The starting design is a 67-residue minibinder, built from four helices and their loops, that sits against a bacterial serine O-acetyltransferase.

Target sequence: MRGIKKVVKFLLFPGFRVEIYIRLLCHNREKGNMRAASFFSQRLRLYGLHISPKAKISKSVKFRHPTALVIGEGVVIEDDVIVYQSVTLGGANIGDGKKGRYPVVGSGTVIFSGVAIIGDVKIGRNCVIGANSVVKSDVPDSSVAVGSPARVVKRLK

Starting binder: DEEYKFPEELSEKQKKYYKKNPGAYLKFIIKELKKEGFSKEQIKEAEFLFKEAMSMPGSEEAFELLN

Predicted complex (target, then binder):
Amino acid sequence: MRGIKKVVKFLLFPGFRVEIYIRLLCHNREKGNMRAASFFSQRLRLYGLHISPKAKISKSVKFRHPTALVIGEGVVIEDDVIVYQSVTLGGANIGDGKKGRYPVVGSGTVIFSGVAIIGDVKIGRNCVIGANSVVKSDVPDSSVAVGSPARVVKRLK
Amino acid sequence: DEEYKFPEELSEKQKKYYKKNPGAYLKFIIKELKKEGFSKEQIKEAEFLFKEAMSMPGSEEAFELLN
Repeated sequence: MRGIKKVVKFLLFPGFRVEIYIRLLCHNREKGNMRAASFFSQRLRLYGLHISPKAKISKSVKFRHPTALVIGEGVVIEDDVIVYQSVTLGGANIGDGKKGRYPVVGSGTVIFSGVAIIGDVKIGRNCVIGANSVVKSDVPDSSVAVGSPARVVKRLK
Repeated sequence: DEEYKFPEELSEKQKKYYKKNPGAYLKFIIKELKKEGFSKEQIKEAEFLFKEAMSMPGSEEAFELLN
């Protein structure tokens, strides 16, 4: 969809508007325009989305029912990841984002609602993180992890 | 939503003109909204958000993304 139809959706449909703001946040971070990135980060807070302008989120990431999200400084979300509502991705301690201690989510992974991924944690590619899980340890590629604390309960394939 | 018959993509000439003349673009959008039967309240909301968007950093990039 392009042109006036897309402009009308932006103006009158908040869900679409949020998608555009997230894309603008990521675009401006990539360009190094951190003032604009910060503006969109702050605008998204009005919609219950707390996404740091210093997070590295691939443009192919899909957000399902985005509300109550926290995505901290330095967090990396790779291609084709799907993130549901009420997800928290962030460092374990104050200042950890600046110290390089933040989650990295591998491509194709699905993070279901209510998941918290906390600290210097690498989530592999093509994983499924079950709803309401608390992930404090690495998850290998192609794994299903569930629980609080999360454990790998299945390998996919 | 899929029932609305908005014009197709803007031509490159139209994009250039509306980029320099956002007031004219807003009038065009309002005309199309009225044509499609949007309420006065919806049109007022669209007008407000359009003006807010023109004042934001990266408004030029938003224009390109949407058009």

The binder's opening loop and helices 2 and 3 lie along a hydrophobic stretch of target helix that includes Ile4, Val8, Leu11 and Leu12. Binder Met56 and Pro57 reach the target's Phe39, and helix 4 rests near target Phe10 and Ile20. Binder Glu52 and Glu61 form salt bridges with target Arg43 and Lys31, respectively.

Every structure and binding outcome here is a prediction from a modelled interface, not a measurement. Each variant mutates the binder and is compared with the parent, the best design up to that point.

What does Asp1→Ile do at the tip of the opening loop?

Result: The variant ranks better and becomes the parent. The aspartate only grazes target Lys5, whereas isoleucine lies against target Val8 and Phe13, and binder Glu2 gains a salt bridge to that lysine. An uncharged residue probably suits this greasy patch better than a carboxylate.

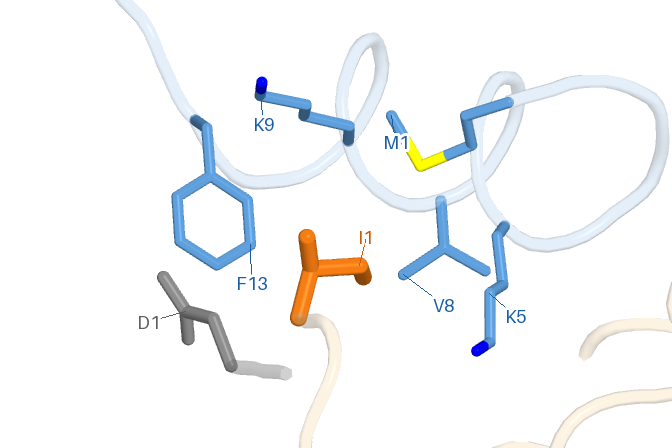
Asp1→Ile beside target Lys5, Val8 and Phe13, with the old side chain gray, the new one orange and the target's residues blue. The close-ups each come from a single predicted structure, whose polar contacts are dashed; a bond that most other predictions lack is treated as absent in the text.

How do Glu32→Trp and Leu33→Phe in helix 2 fare with Leu66→Met in helix 4?

Result: The ranking is about the same, so the parent stays. Position 32 trades target Ile4 for Val8, and Phe33 extends from that valine to target Leu11 and Leu12. Met66 keeps target Phe10 and Ile20 but loses other contacts, including a backbone hydrogen bond to target Gly3. Gains and losses may cancel.

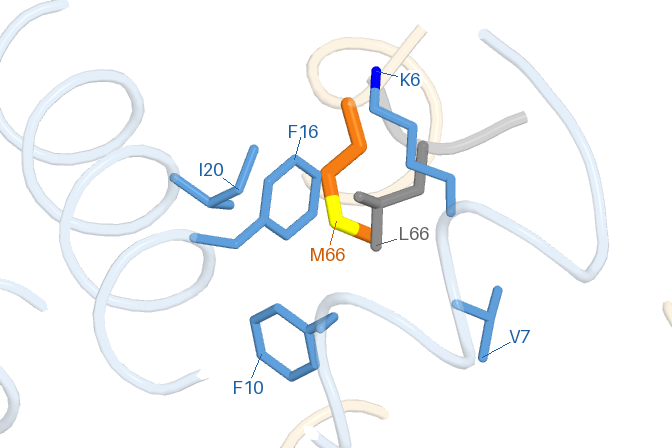
Leu66→Met with target Lys6, Phe10, Phe16 and Ile20.

What follows from Tyr25→Glu in helix 2?

Result: The mutation is predicted to impair binding and is dropped. The tyrosine rests on target Val7, while glutamate merely brushes target Arg2. The binder shifts, and its Leu33 loses target Val8. A charged side chain seems a poor substitute for a ring covering nonpolar surface.

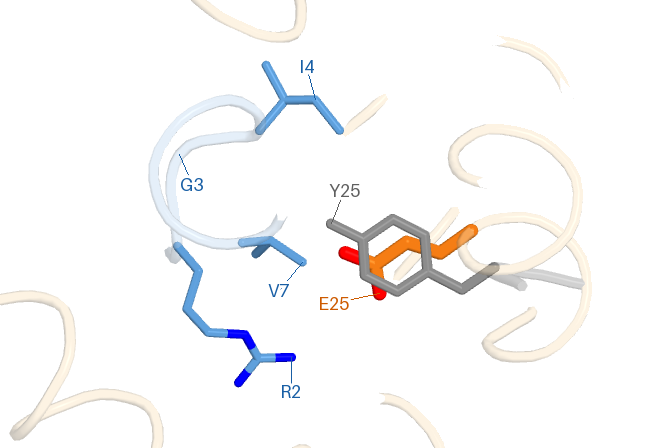
Tyr25→Glu with target Arg2, Ile4 and Val7.

What about Ala62→Leu, Glu64→Asp and Asn67→Met, in and just beyond helix 4?

Result: The modelled interface improves, and all three mutations carry forward. Ala62 hardly reaches target Leu24, but leucine settles against both it and target Phe10. Positions 64 and 67 have little contact before or after, and binder Glu61 gains a hydrogen bond to target Asn28. Leucine filling a hydrophobic gap is a plausible cause, though no variant isolates it.

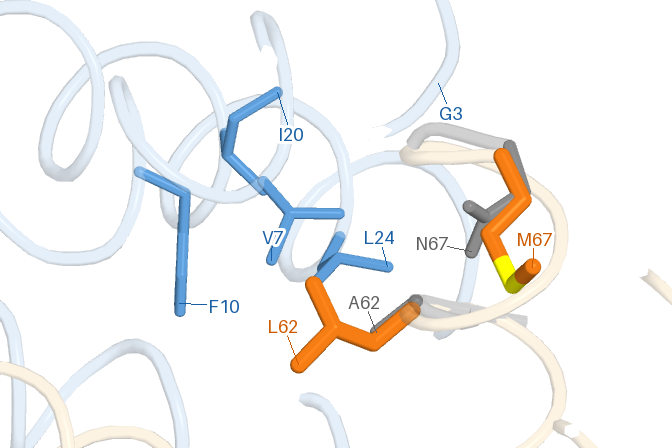
Ala62→Leu and Asn67→Met with target Gly3, Phe10, Ile20 and Leu24.

How does Ile1→Ala compare with the parent?

Result: The predicted effect is neutral, and Ile1 stays. Alanine gives up the isoleucine's contacts with target Lys5, Val8, Lys9 and Phe13 at no evident cost. The earlier gain may therefore owe more to removing aspartate than to isoleucine's bulk.

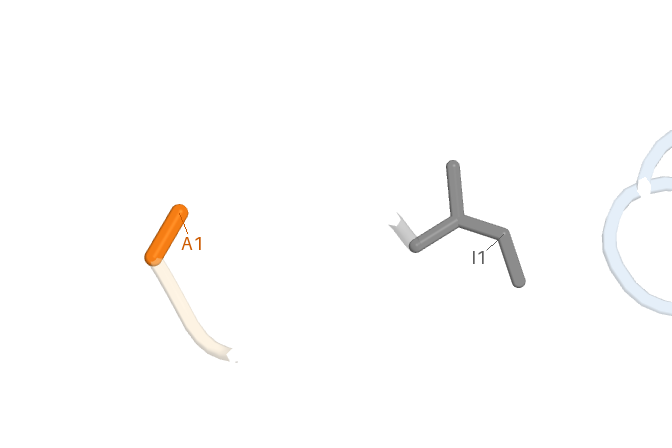
Ile1→Ala, with the old binder overlaid on the new pose and no target residue near enough to draw.

What happens with Leu49→Phe in helix 3?

Result: The predicted effect is positive, making this the new parent. Phenylalanine keeps the leucine's contact with target Leu11 and also reaches target Arg17, while binder Ala53 meets target Phe10. A flat ring can lie against both a leucine and an arginine, which may outweigh the contacts lost elsewhere at target Ile4 and Asn28.

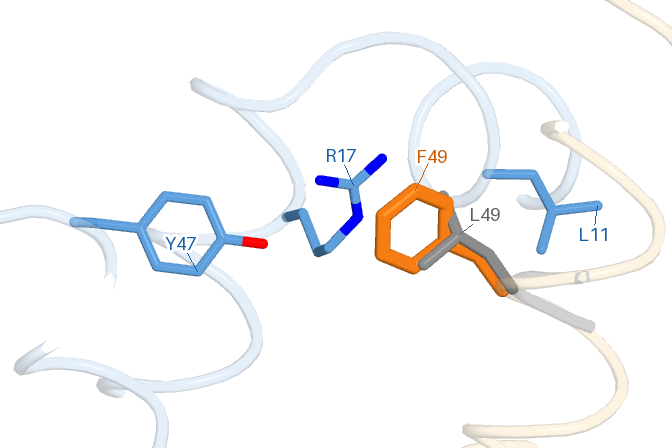
Leu49→Phe with target Leu11, Arg17 and Tyr47.

What is the effect of Glu61→Leu in helix 4?

Result: The ranking holds level, and the glutamate stays. Its salt bridge to target Lys31 gives way to leucine contacts with target Leu24 and His27. This site apparently accepts either charge pairing or nonpolar contact.

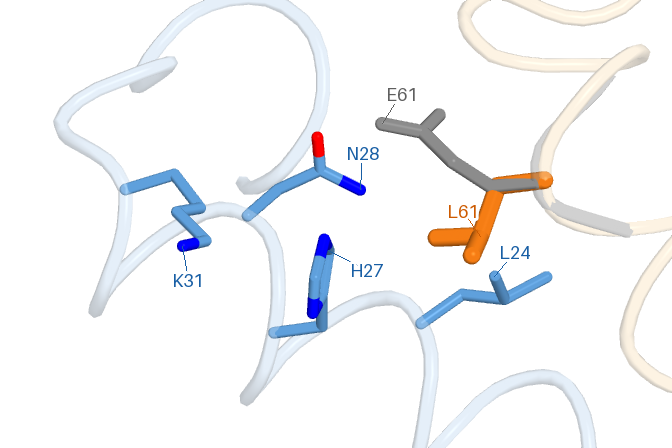
Glu61→Leu with target Leu24, His27, Asn28 and Lys31.

How does Glu8→Asp in the opening loop fare?

Result: Predicted binding is essentially unchanged, so the mutation is not kept. Glutamate skims target Arg2, and the shorter aspartate forms a salt bridge with target Lys5. Binder Leu10 loses target Ile4, which may offset any benefit.

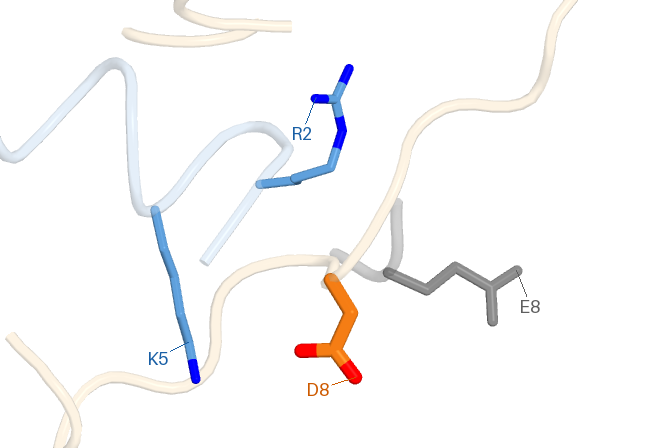
Glu8→Asp with target Arg2 and Lys5.

What if Glu8→Asp is combined with Leu33→Arg and Glu61→Met?

Result: The variant ranks far worse and is discarded. It has no reliably modelled placement, so its contacts cannot be read. Asp8 alone is neutral and position 61 tolerates leucine, so suspicion falls on Arg33, which puts a charge where leucine covers target Val8. That remains an inference.

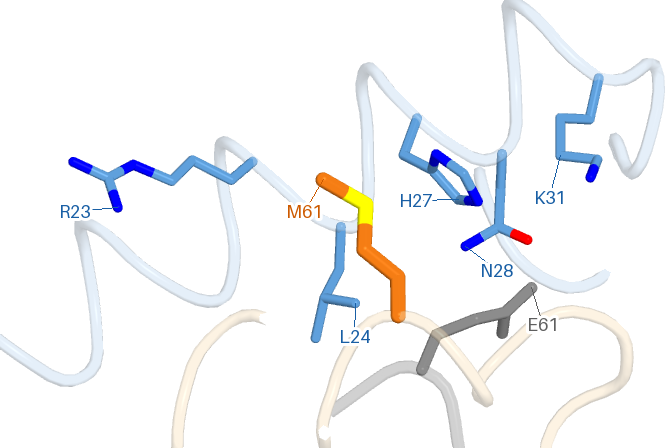
Glu61→Met with target Leu24, His27 and Lys31.

What comes of Leu10→Trp in the opening loop with Leu62→Phe and Leu66→Asp?

Result: The modelled interface deteriorates, and the parent stands. Trp10 keeps target Ile4 and adds target Met1, while Phe62 remains on target Phe10. Asp66 gives up the leucine's packing on target Lys6, Phe10 and Ile20, and binder Leu65 loses its backbone hydrogen bond to that lysine. A charge at this hydrophobic site is a likely cause, but the other mutations may contribute.

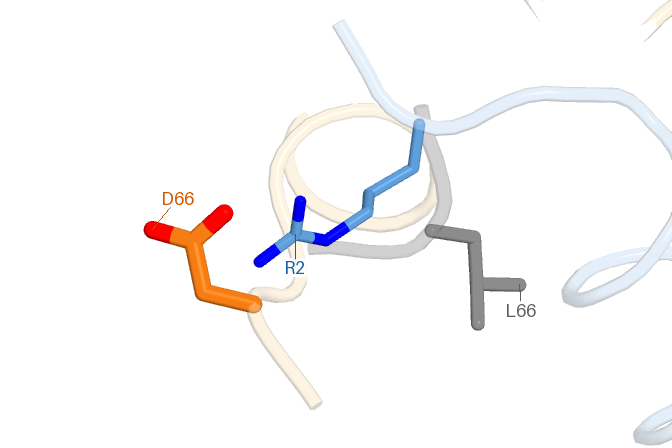
Leu66→Asp near target Arg2, with the old binder overlaid on the new pose.

How do Tyr4→Phe and Phe6→His in the opening loop fare with Leu62→Ile?

Result: The variant ranks alongside the parent and is set aside. His6 makes no lasting contact, but Phe4, replacing a tyrosine that scarcely meets the target, takes over the old ring's partners, target Ile4, Lys5 and Val8. Position 62 moves from target Phe10 to Leu24. One ring may be standing in for another.

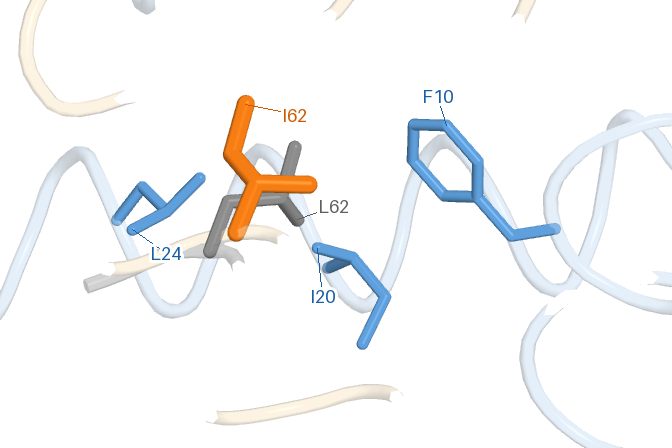
Leu62→Ile with target Phe10, Ile20 and Leu24.

What does Phe49→Asp do?

Result: The predicted effect is strongly negative, and Phe49 stays. Aspartate leaves target Leu11 and Arg17 for a hydrogen bond to target Tyr21 and a salt bridge to target Arg43. The binder shifts, and its Phe28 loses target Ile4. The new polar bonds evidently cannot replace the hydrophobic cover that leucine or phenylalanine provides.

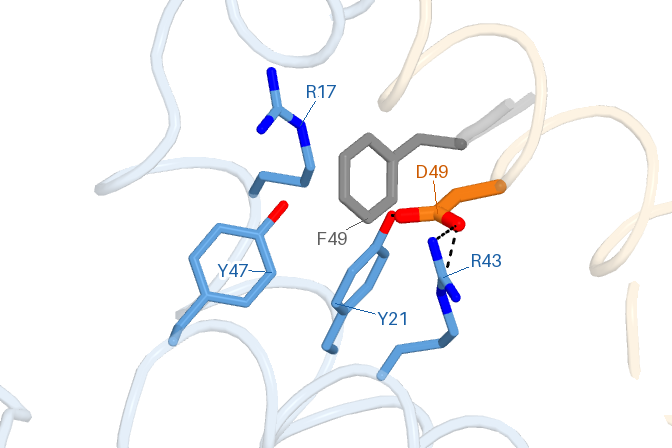
Phe49→Asp with target Arg17, Tyr21 and Arg43, the old binder overlaid on the new pose.

What about Glu45→Ile in helix 3?

Result: There is no clear change in rank, and the parent is retained. Both side chains touch target Leu12. The nonpolar stem of glutamate may already supply what this contact needs.

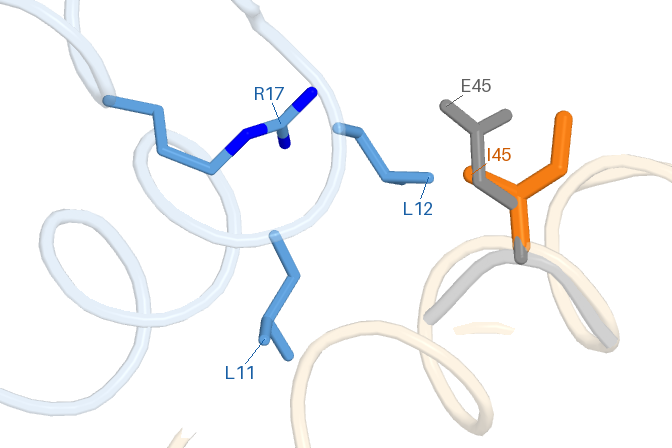
Glu45→Ile with target Leu11, Leu12 and Arg17.

What is the outcome of Phe6→Ala?

Result: The variant ranks about equal and is not adopted. The ring's contacts with target Ile4, Lys5 and Val8 disappear, as do several made by binder Ile1 and Glu2. The contacts do not explain this tolerance, which suggests that the start of the loop contributes little.

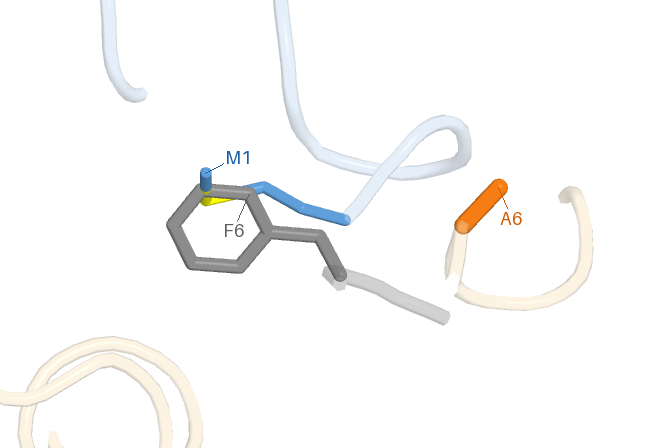
Phe6→Ala near target Met1, with the old binder overlaid on the new pose.

How do Tyr25→Trp, Phe38→Trp in the loop after helix 2, and Leu62→Tyr fare together?

Result: They are predicted to impair binding greatly, and none is kept. Trp25 still meets target Ile4 and Val7, Trp38 adds target Phe13 to Leu12, and Tyr62 stays on target Phe10. Binder Glu2 loses its salt bridge, but that also happens in neutral variants. Crowding by larger rings is possible, though the contacts leave the drop unexplained.

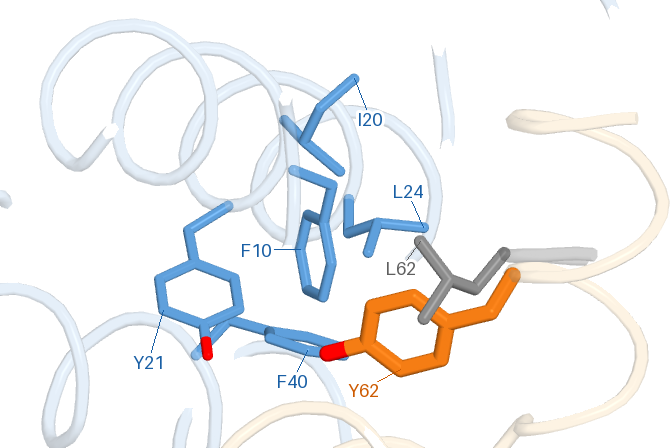
Leu62→Tyr with target Phe10, Ile20, Leu24 and Phe40.

What happens with Phe50→Leu in helix 3?

Result: The modelled interface is no better or worse, so Phe50 remains. Leucine keeps the contact with target Leu11. Elsewhere, binder Glu45 pairs with target Arg17 and binder Tyr25 loses target Val7. Position 50 seems not to require a ring.

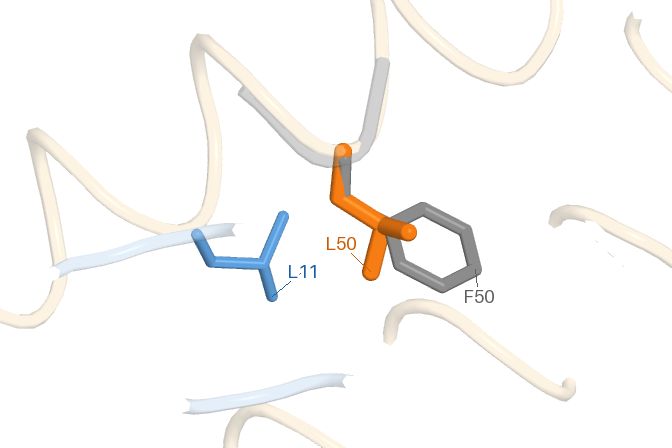
Phe50→Leu with target Leu11.

What does Gly58→Ala do in the loop before helix 4?

Result: It is predicted to improve binding and is kept. Glycine makes no stable contact, whereas alanine's methyl group rests on target Phe40. Binder Glu61 regains its hydrogen bond to target Asn28, though binder Ala53 loses target Phe10. The methyl probably fills a small gap and may also steady the loop.

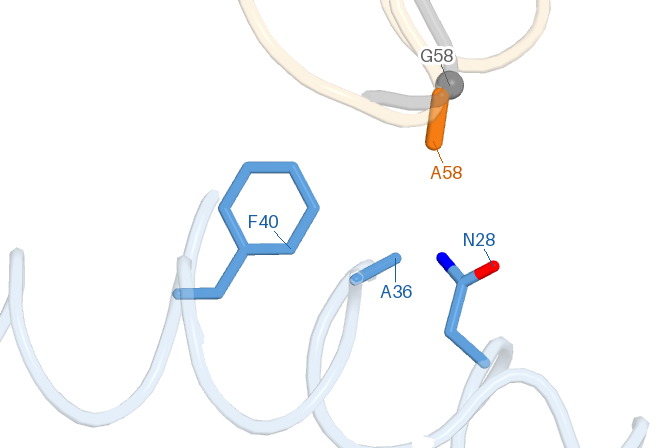
Gly58→Ala with target Asn28, Ala36 and Phe40.

This variant is the best overall. It ranks far better than the start, has a confidently predicted interface, and carries Asp1→Ile, Leu49→Phe, Gly58→Ala, Ala62→Leu, Glu64→Asp and Asn67→Met.

Final binder: IEEYKFPEELSEKQKKYYKKNPGAYLKFIIKELKKEGFSKEQIKEAEFFFKEAMSMPASEELFDLLM

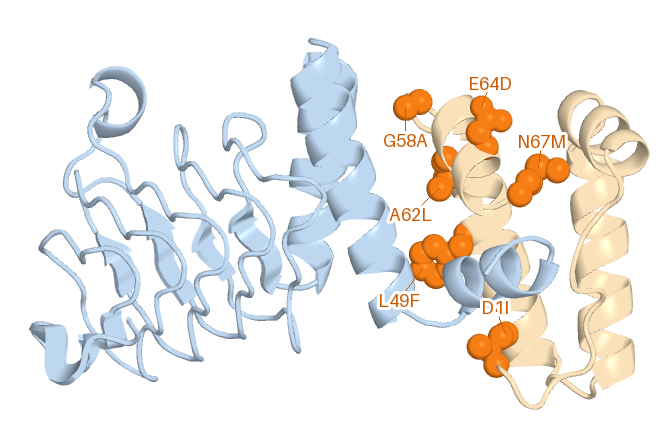
The whole final complex, with the target pale blue, the binder pale orange and side chains that differ from the start as orange spheres.

The predictions favor a binder that covers this target's hydrophobic helix faces with well-fitted nonpolar side chains. The clearest support is for binder Phe49 against target Leu11 and Arg17, Tyr25 over target Val7, and Ala58 on target Phe40, with an uncharged residue at position 1. Evidence from combined mutations also favors hydrophobic residues at binder position 33, facing target Val8, and at 62 and 66, around target Phe10, Ile20 and Leu24. Binder positions 6, 8, 45, 50 and 61 tolerate the single substitutions tried.

The predictions argue against acidic residues at binder positions 25 and 49 and, less certainly, against charges at 33 and 66 or larger rings at 25, 38 and 62 together. A new salt bridge is not expected to make up for lost hydrophobic contact in the middle of this interface.